A lone tryptophan sits near the C-terminus of the target, rubrerythrin, at one end of a largely helical site that mixes hydrophobic side chains with charged ones. A minibinder of three helices lies along this site. All structures and binding changes described here are predictions from a computational model, not experimental observations.

Target sequence: MDLDGYTLEGLLLTAIRSEMDARVVYSTLADRVENALLSNRLTFLAAEEERHQAFLESEYRRRFGGRDPEPPDDSPVPLPEIEIPGEDFVLSEILTQAMEAEMAARDFYLSLAGRFEDAPETRTMLLHFARMEMGHYHLLEAERASIETFEEYDIDWGMMHVGP

Starting binder: NELEEKYEKFIEDIEKLLEKIKKVKKKHKKGKDEKSKKEFIKLVNELHRKLNSFFQYLIESGDRDLLLKFFDFEYDVMKELKKIMKQ

Computed backbone of the complex, before any changes:
Amino acid sequence: MDLDGYTLEGLLLTAIRSEMDARVVYSTLADRVENALLSNRLTFLAAEEERHQAFLESEYRRRFGGRDPEPPDDSPVPLPEIEIPGEDFVLSEILTQAMEAEMAARDFYLSLAGRFEDAPETRTMLLHFARMEMGHYHLLEAERASIETFEEYDIDWGMMHVGP
Amino acid sequence: NELEEKYEKFIEDIEKLLEKIKKVKKKHKKGKDEKSKKEFIKLVNELHRKLNSFFQYLIESGDRDLLLKFFDFEYDVMKELKKIMKQ
């Protein structure tokens, strides 16, 4: 991902906005899914995004005179968005959108880390974020595969529930 | 370390469970009986419970590197389960 055309401030605000949006989506899904085990996984993801947001906000304040970040509604960097689910959502489609967003976030953090050669601790943490986003991608991929598997064989096998 | 030893034991337990699931699926394909169908469902439910229990254990441990390995392993488990169900 080529980030050379963007200011560091713009990149940090983009990252903060992306983490805020992801947290809201995961929290909303966690409240709406009936499967308790999936709900727990989505709650974990929301907590992870909140941790990423807090780190990025702290980095922003450190670099820009203690100002609180105010991410704009229109991101300076075009990243994939996850739509907040309405009442009639298709879970597998939202998980697909989330997987695309996690992969883009991973690529974004890898590139952003290259802008922090002067701050090795920050650079190391951004590389860790990229690894965690890939882990989140695989978590979502496993959950989507589980849903597709149960839907395909539910009538013949009666595998409708895994949770409590 | 103790956590990594528990993780290796967990992997072994899951792999053994997958082999059991595979055998029961093969038996059901041949006989198409309700008993083997119920056993298959029971074993798949056990697989999910073991995965989720260990997930919670890893979250409580705080070991992020092992959690990443667990996500990779879980995806591999789900791929294998999908293959078994299609046989």

Binder helices 1 and 2 meet that tryptophan, Trp157. Helix 2 continues past target Phe150 to Arg41 and Phe44, while helix 3 follows the target from Arg131 to Tyr153. Each mutant carries replacements in the running best, which at first is the starting binder.

## Mutant 1: positions 55 and 75

Phe55Arg changes a helix 2 ring that packs against target Arg41 and Phe44. Tyr75Asn changes a helix 3 residue that hydrogen-bonds to target Glu141. This mutant is predicted to be a far weaker binder than the running best and is discarded. The model cannot place it reliably. Two aromatic surfaces are lost, and the new arginine may be repelled by target Arg41, but the effects cannot be separated.

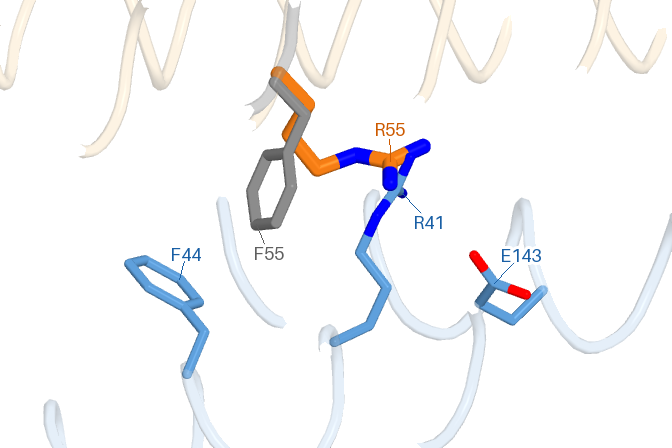
Phe55Arg, overlaid on the earlier pose near target Arg41, Phe44 and Glu143, with the old side chain gray, the new one orange and target residues blue. Each close-up shows one of several predicted models, with close polar atoms joined by dashes; the text counts only contacts that most of the models share.

## Mutant 2: positions 64, 70 and 74

Arg64Thr, Phe70Gln and Glu74Leu all fall in helix 3. Arg64 forms a salt bridge with target Glu48, Phe70 grazes target Arg41, and Glu74 pairs with that same arginine. Predicted engagement of the target wanes, so the starting binder stays. Thr64 only brushes target His128, Gln70 finds no lasting partner, and Leu74 rests on target His138, Leu139 and Ala142. The added packing apparently does not repay the lost salt bridges.

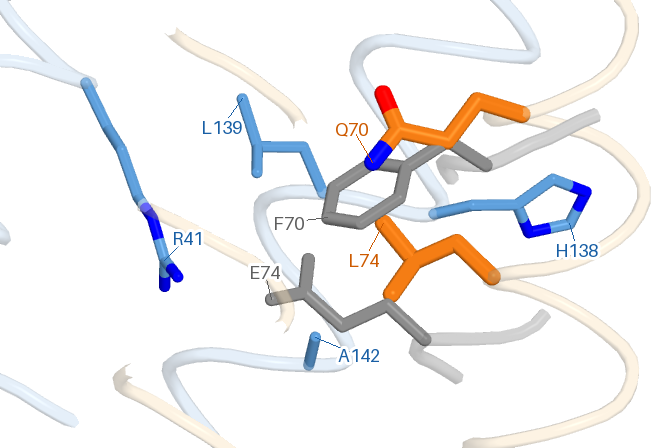
Glu74Leu and Phe70Gln with target Arg41, His138, Leu139 and Ala142.

## Mutant 3: positions 48 and 85

His48Lys alters a helix 2 residue lying against target Phe150 and Val162. Met85Ala shortens a helix 3 residue that touches target Thr149 and Tyr153. The computed verdict is beneficial, and this mutant becomes the running best. Lys48 keeps the Phe150 contact and hydrogen-bonds to target Ser146. Ala85 barely reaches the target, but binder Lys86 gains a salt bridge to target Glu152. These new polar links may explain the gain.

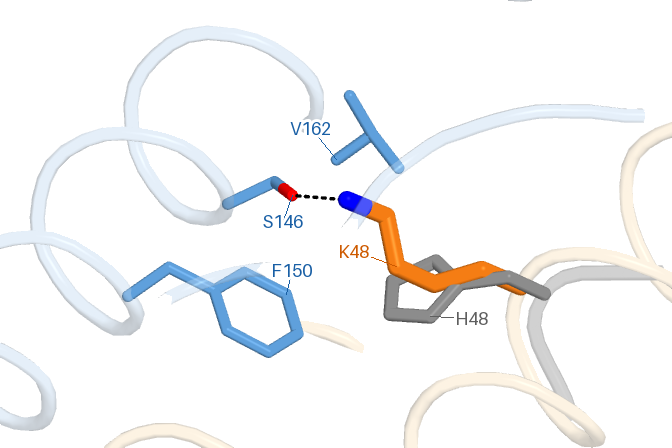
His48Lys with target Ser146, Phe150 and Val162.

## Mutant 4: positions 71 and 86

Phe71Val changes a helix 3 ring that sits against target Phe44, Gly135 and Leu139, and Lys86His changes the partner of target Glu152. The binder is expected to hold on far more loosely, and the pair is dropped. No dependable pose emerges. Glycine leaves room on a helix surface for a large side chain, and valine is probably too short to fill it, although the lysine's loss may also count.

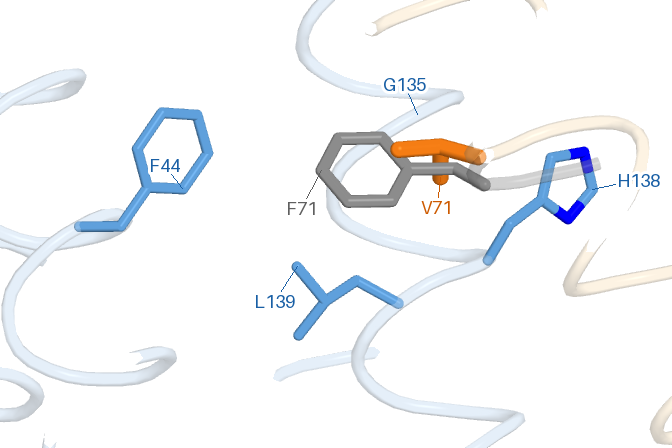
Phe71Val with target Phe44, Gly135, His138 and Leu139.

## Mutant 5: positions 37 and 75

Lys37Ile, in helix 2, replaces a lysine resting on target Trp157, and Tyr75Leu replaces the tyrosine bonded to target Glu141. Per the model, binding moves sharply upward, making this the running best. Ile37 lies against target Tyr153, and Leu75 fits among target His138, Glu141 and Ala142, while binder Phe40 leaves Trp157. Compact hydrophobic side chains seem to suit both spots, though neither is tested alone.

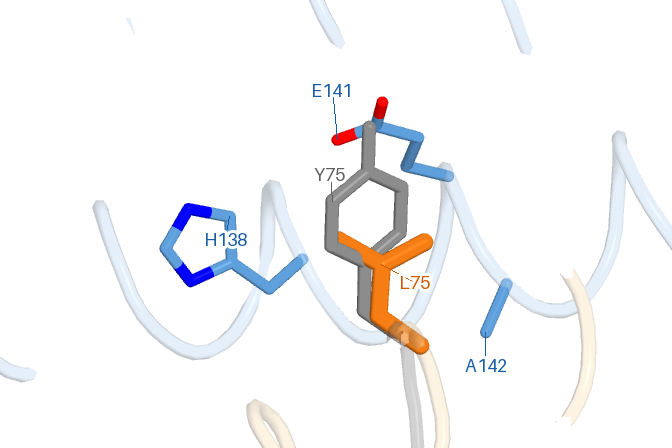
Tyr75Leu with target His138, Glu141 and Ala142.

## Mutant 6: positions 44, 55 and 85

Val44Phe enlarges a helix 2 residue touching target Phe150. Phe55His changes the ring beside target Arg41 and Phe44, and Ala85Val adds bulk near target Thr149 and Tyr153. In the prediction, the set seems to disfavor complex formation, and it is not kept. The binder shifts: its Phe44 skims target Asn40, His55 meets target Arg51, and Val85 lands by target Arg41 and Leu139. The larger side chains may not fit the original arrangement.

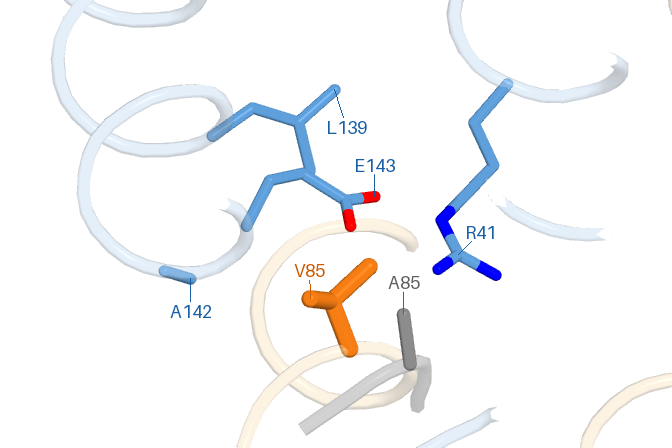
Ala85Val with target Arg41, Leu139, Ala142 and Glu143, the old binder overlaid on the new pose.

## Mutant 7: positions 55 and 70

Phe55Tyr adds a hydroxyl to the ring against target Arg41 and Phe44, while Phe70Gln replaces a ring at the fringe of Arg41. The mutant is a much weaker predicted binder and is set aside. Its placement is uncertain. Mutant 2 still docks with Gln70, so suspicion falls on the hydroxyl, which may lack room or a bonding partner.

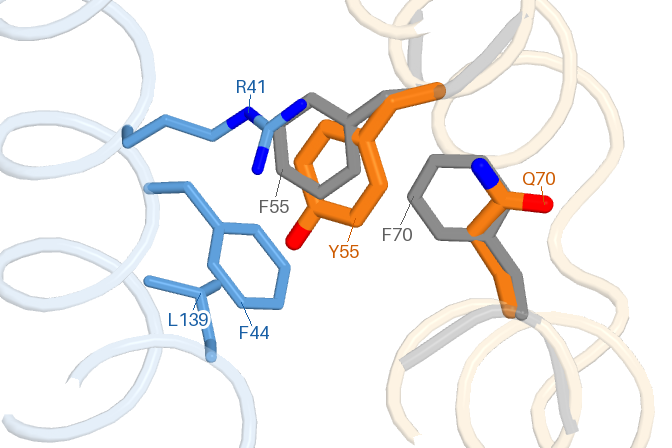
Phe55Tyr and Phe70Gln, overlaid on the earlier pose near target Arg41, Phe44 and Leu139.

## Mutant 8: positions 25, 56 and 81

Lys25Gln, Gln56Ser and Leu81Phe change one residue in each helix. The originals lightly touch the target at Tyr153, at Asn40, and at Thr149 and Phe150, respectively. Modelled engagement declines, and the running best stands. Phe81 packs against Thr149, Gln25 grazes target Trp157, and Ser56 loses touch. Binder Ile37 also leaves Tyr153 and Lys48 loses its bond to target Ser146, so the cost may be indirect.

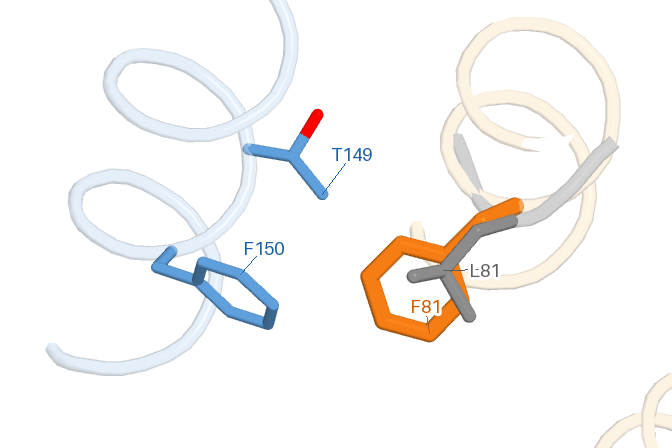
Leu81Phe with target Thr149 and Phe150.

## Mutant 9: positions 82 and 85

Lys82Glu reverses a helix 3 charge paired with target Glu148, and Ala85Ser adds a hydroxyl near target Thr149 and Tyr153. The model finds the pair inconsequential, and it is not adopted. The salt bridge disappears, and both new residues merely skim the target. A peripheral ion pair may be worth little because water competes for both charges.

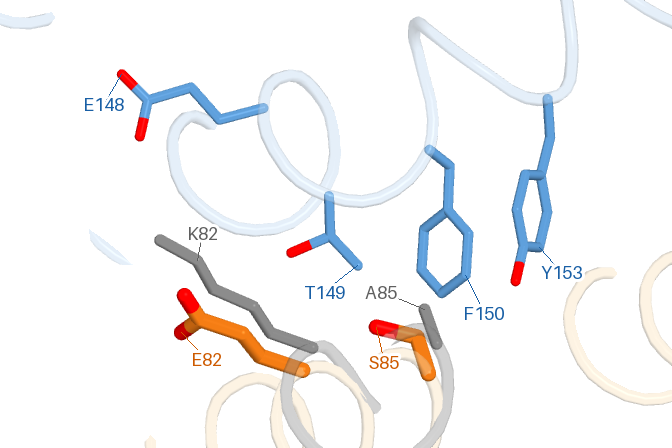
Ala85Ser and Lys82Glu with target Glu148, Thr149, Phe150 and Tyr153.

## Mutant 10: positions 48, 68 and 79

Lys48Met replaces the hydrogen-bond donor to target Ser146. In helix 3, Leu68Trp enlarges a residue lying on target Arg131 and Met132, and Lys79Tyr changes one that brushes target Glu141. The predicted grip is looser, so none is retained. Met48 meets target Leu37, Phe150 and Met160, and Tyr79 bonds to Glu141. Trp68 occupies target Gly135, which binder Phe71 no longer touches, and binder Asp72 loses its bond to target His138. Crowding by the tryptophan is plausible, as is a cost from losing the Ser146 bond.

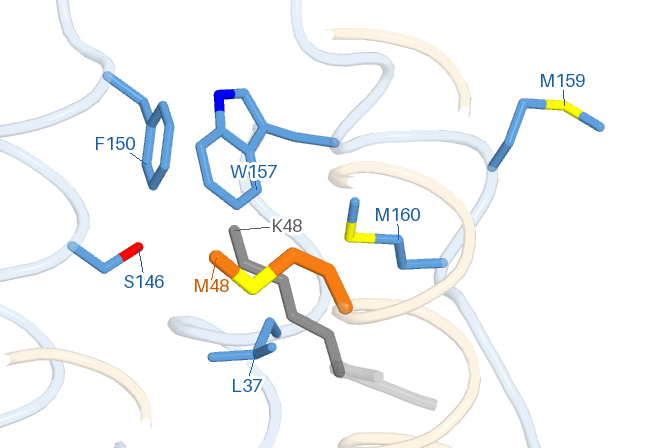
Lys48Met with target Leu37, Ser146, Phe150 and Met160.

## Mutant 11: positions 40, 71 and 78

Phe40Tyr alters a helix 2 ring now on target Tyr153. Phe71Glu changes the ring over target Gly135, and Met78Pro a helix 3 residue against target Ala142 and Ser146. Computed binding falls steeply, and the mutant is rejected. There is no credible pose to inspect. Burying a carboxylate in a hydrophobic patch is costly, and proline disrupts helical hydrogen bonding, so either could be responsible.

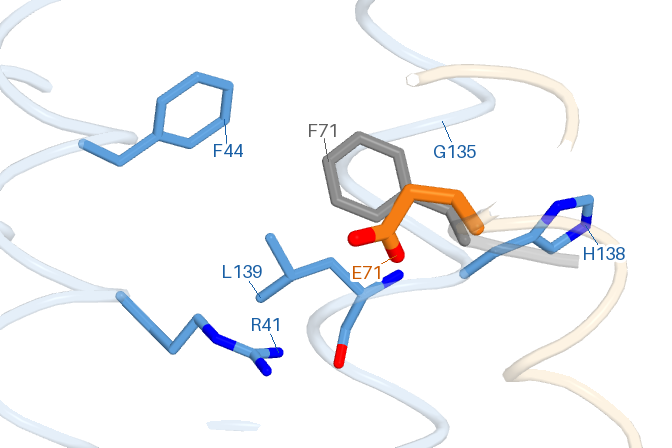
Phe71Glu, overlaid on the earlier pose near target Phe44, Gly135 and Leu139.

## Mutant 12: positions 40, 41 and 55

Phe40Ile, Ile41Leu and Phe55Ile reshape helix 2 where it touches the target at Tyr153, at Ile155, and at Arg41 and Phe44, respectively. The model suggests that they strongly disfavor complex formation, and they go no further. Again the binder has no reliable placement. All the new residues are hydrophobic, so shape probably matters, and branched isoleucine is a poor copy of a flat ring.

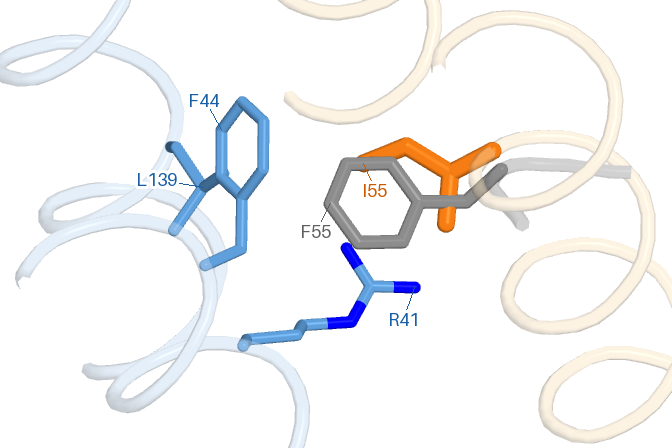
Phe55Ile with target Arg41, Phe44 and Leu139.

## Mutant 13: positions 74 and 85

Glu74Gln neutralizes the partner of target Arg41, and Ala85Ser returns at the edge of target Thr149 and Tyr153. The result is a weaker predicted binder, leaving the running best unchanged. Gln74 hydrogen-bonds to Arg41 and touches target Ala142, but the salt bridge is gone, as is the bond from binder Asn52 to Arg41. Since mutant 9 tolerates Ser85, the missing charge is the likelier cause.

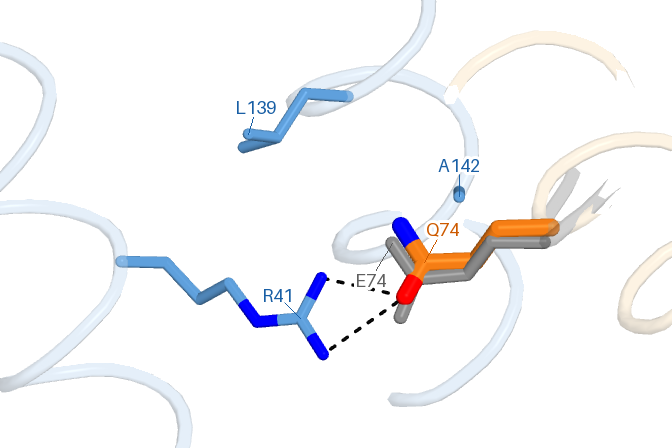
Glu74Gln with target Arg41, Leu139 and Ala142.

## Mutant 14: positions 45, 51 and 81

Asn45Arg lengthens a helix 2 residue with no stable target contact. Leu51Gln and Leu81Ile change residues that graze the target, the first at Arg41 and the second at Thr149 and Phe150. Predicted engagement intensifies, and this mutant takes over as the running best. Arg45 stretches across target Phe150, Trp157 and Met160, while Gln51 and Ile81 remain marginal. Binder Lys48 leaves Phe150 and pairs with target Glu143, and binder Lys79 pairs with target Glu141. Both the new packing and the salt bridges may contribute.

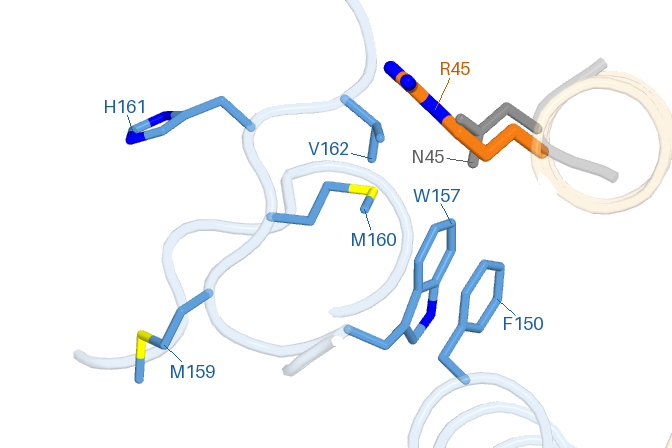
Asn45Arg with target Phe150, Trp157 and Met160.

## Mutant 15: positions 40 and 82

Phe40Asn replaces a ring on target Tyr153, and Lys82Met a lysine that lies along target Ala145 and pairs with Glu148. The computed effect is negligible, and the running best remains. Asn40 hardly reaches Tyr153. Met82 preserves the lysine's packing, while binder Lys86 picks up a salt bridge to Glu148, perhaps compensating. Neither original residue appears essential here.

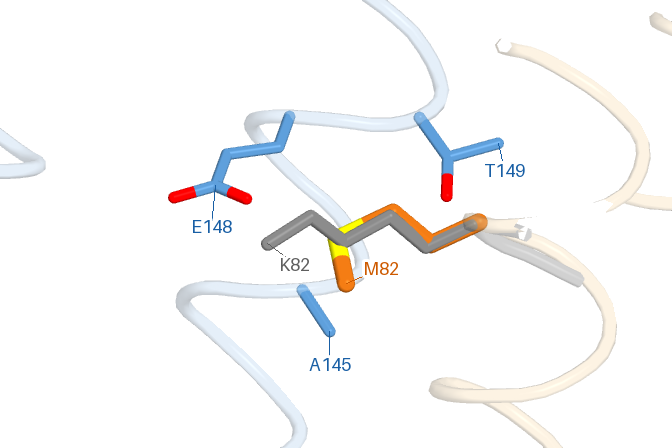
Lys82Met with target Ala145, Glu148 and Thr149.

## Mutant 16: positions 64, 78 and 81

Arg64Glu reverses a charge that pairs with target Glu48 but lies near target Arg51. Met78Asn and Ile81Gln put amides where the binder touches target Ala142 and Ser146 and grazes target Thr149. The binder is modelled as holding on more loosely, and these replacements are abandoned. Glu64 pairs with Arg51 and bonds to target His128, yet now faces the like charge of Glu48. Asn78 bonds to the backbone of Ala142, and Gln81 rests on Thr149. Binder Arg45 slips off target Phe150 and Trp157, so lost packing may outweigh the new bonds.

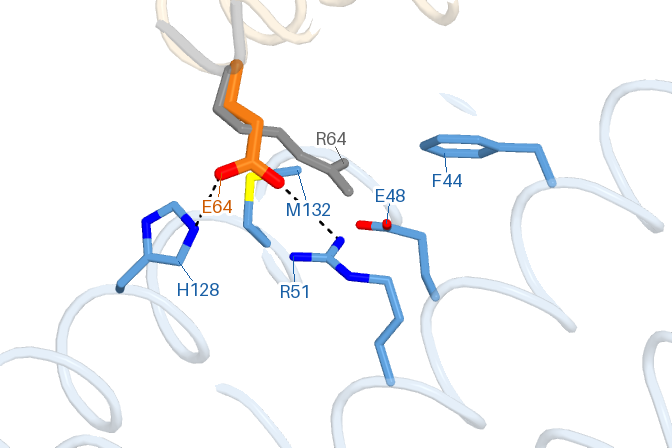
Arg64Glu with target Glu48, Arg51, His128 and Met132.

## Mutant 17: positions 48 and 49

Lys48Arg changes the partner of target Glu143 and Ser146, and Arg49Glu reverses a neighboring charge that skims target Leu37 and Val162. Predicted binding moves neither up nor down, so the pair is not taken forward. Arg48 keeps the salt bridge, though it approaches the positive target Arg41 and loses the Ser146 hydrogen bond. Glu49 stays peripheral. Either long cation seems able to serve at position 48.

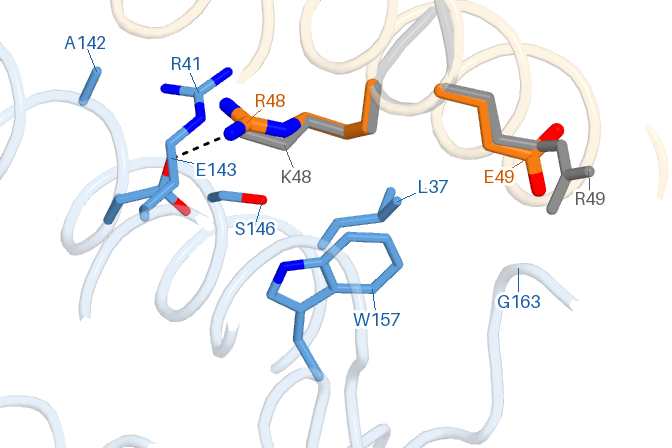
Lys48Arg and Arg49Glu with target Leu37, Arg41, Glu143 and Ser146.

## Mutant 18: positions 45 and 72

Arg45Met changes the side chain spanning target Phe150, Trp157 and Met160, and Asp72Asn neutralizes a helix 3 residue bonded to target His138. Complex formation seems unaffected in the model, and the running best is retained. Met45 covers the same patch and Asn72 keeps the hydrogen bond, suggesting that neither contact depends on charge.

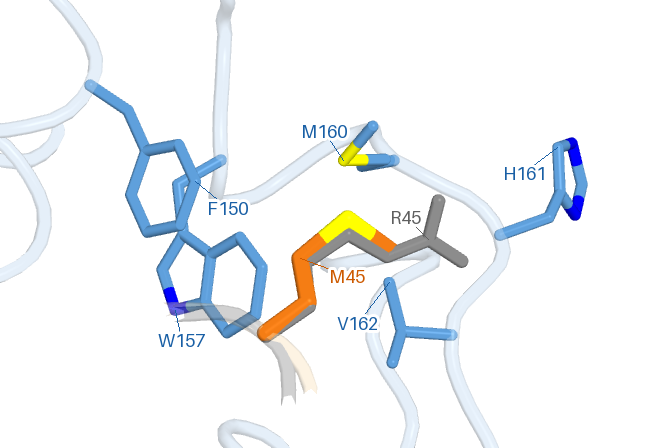
Arg45Met with target Phe150, Trp157 and Met160.

## What the target wants

The best design overall is mutant 14, predicted to bind far better than the starting binder. It carries Lys37Ile, Asn45Arg, His48Lys, Leu51Gln, Tyr75Leu, Leu81Ile and Met85Ala.

Final binder: NELEEKYEKFIEDIEKLLEKIKKVKKKHKKGKDEKSIKEFIKLVRELKRKQNSFFQYLIESGDRDLLLKFFDFELDVMKEIKKIAKQ

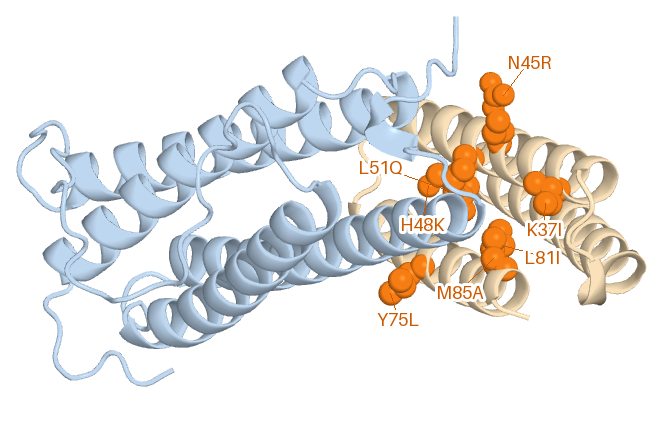
The final complex, with the target pale blue, the binder pale orange and side chains that differ from the start shown as orange spheres.

The predictions favor phenylalanine at binder positions 55 and 71, both against target Phe44. Every mutant that changes either fares worse, although always alongside other replacements. They also favor compact hydrophobic residues at 37, on target Tyr153, and at 75, by target His138 and Ala142. Position 45 suits a long side chain, arginine or methionine, across target Phe150, Trp157 and Met160.

Among charges, the model prefers glutamate at binder position 74 for target Arg41, and lysine or arginine at 48 for target Glu143. Binder Arg64 and Met78 are, on less direct evidence, worth keeping, while positions 40, 49 and 82 allow more freedom. The predictions argue against extra bulk at binder positions 44 and 68, proline within helix 3, and polar side chains in the hydrophobic patch around target Phe44.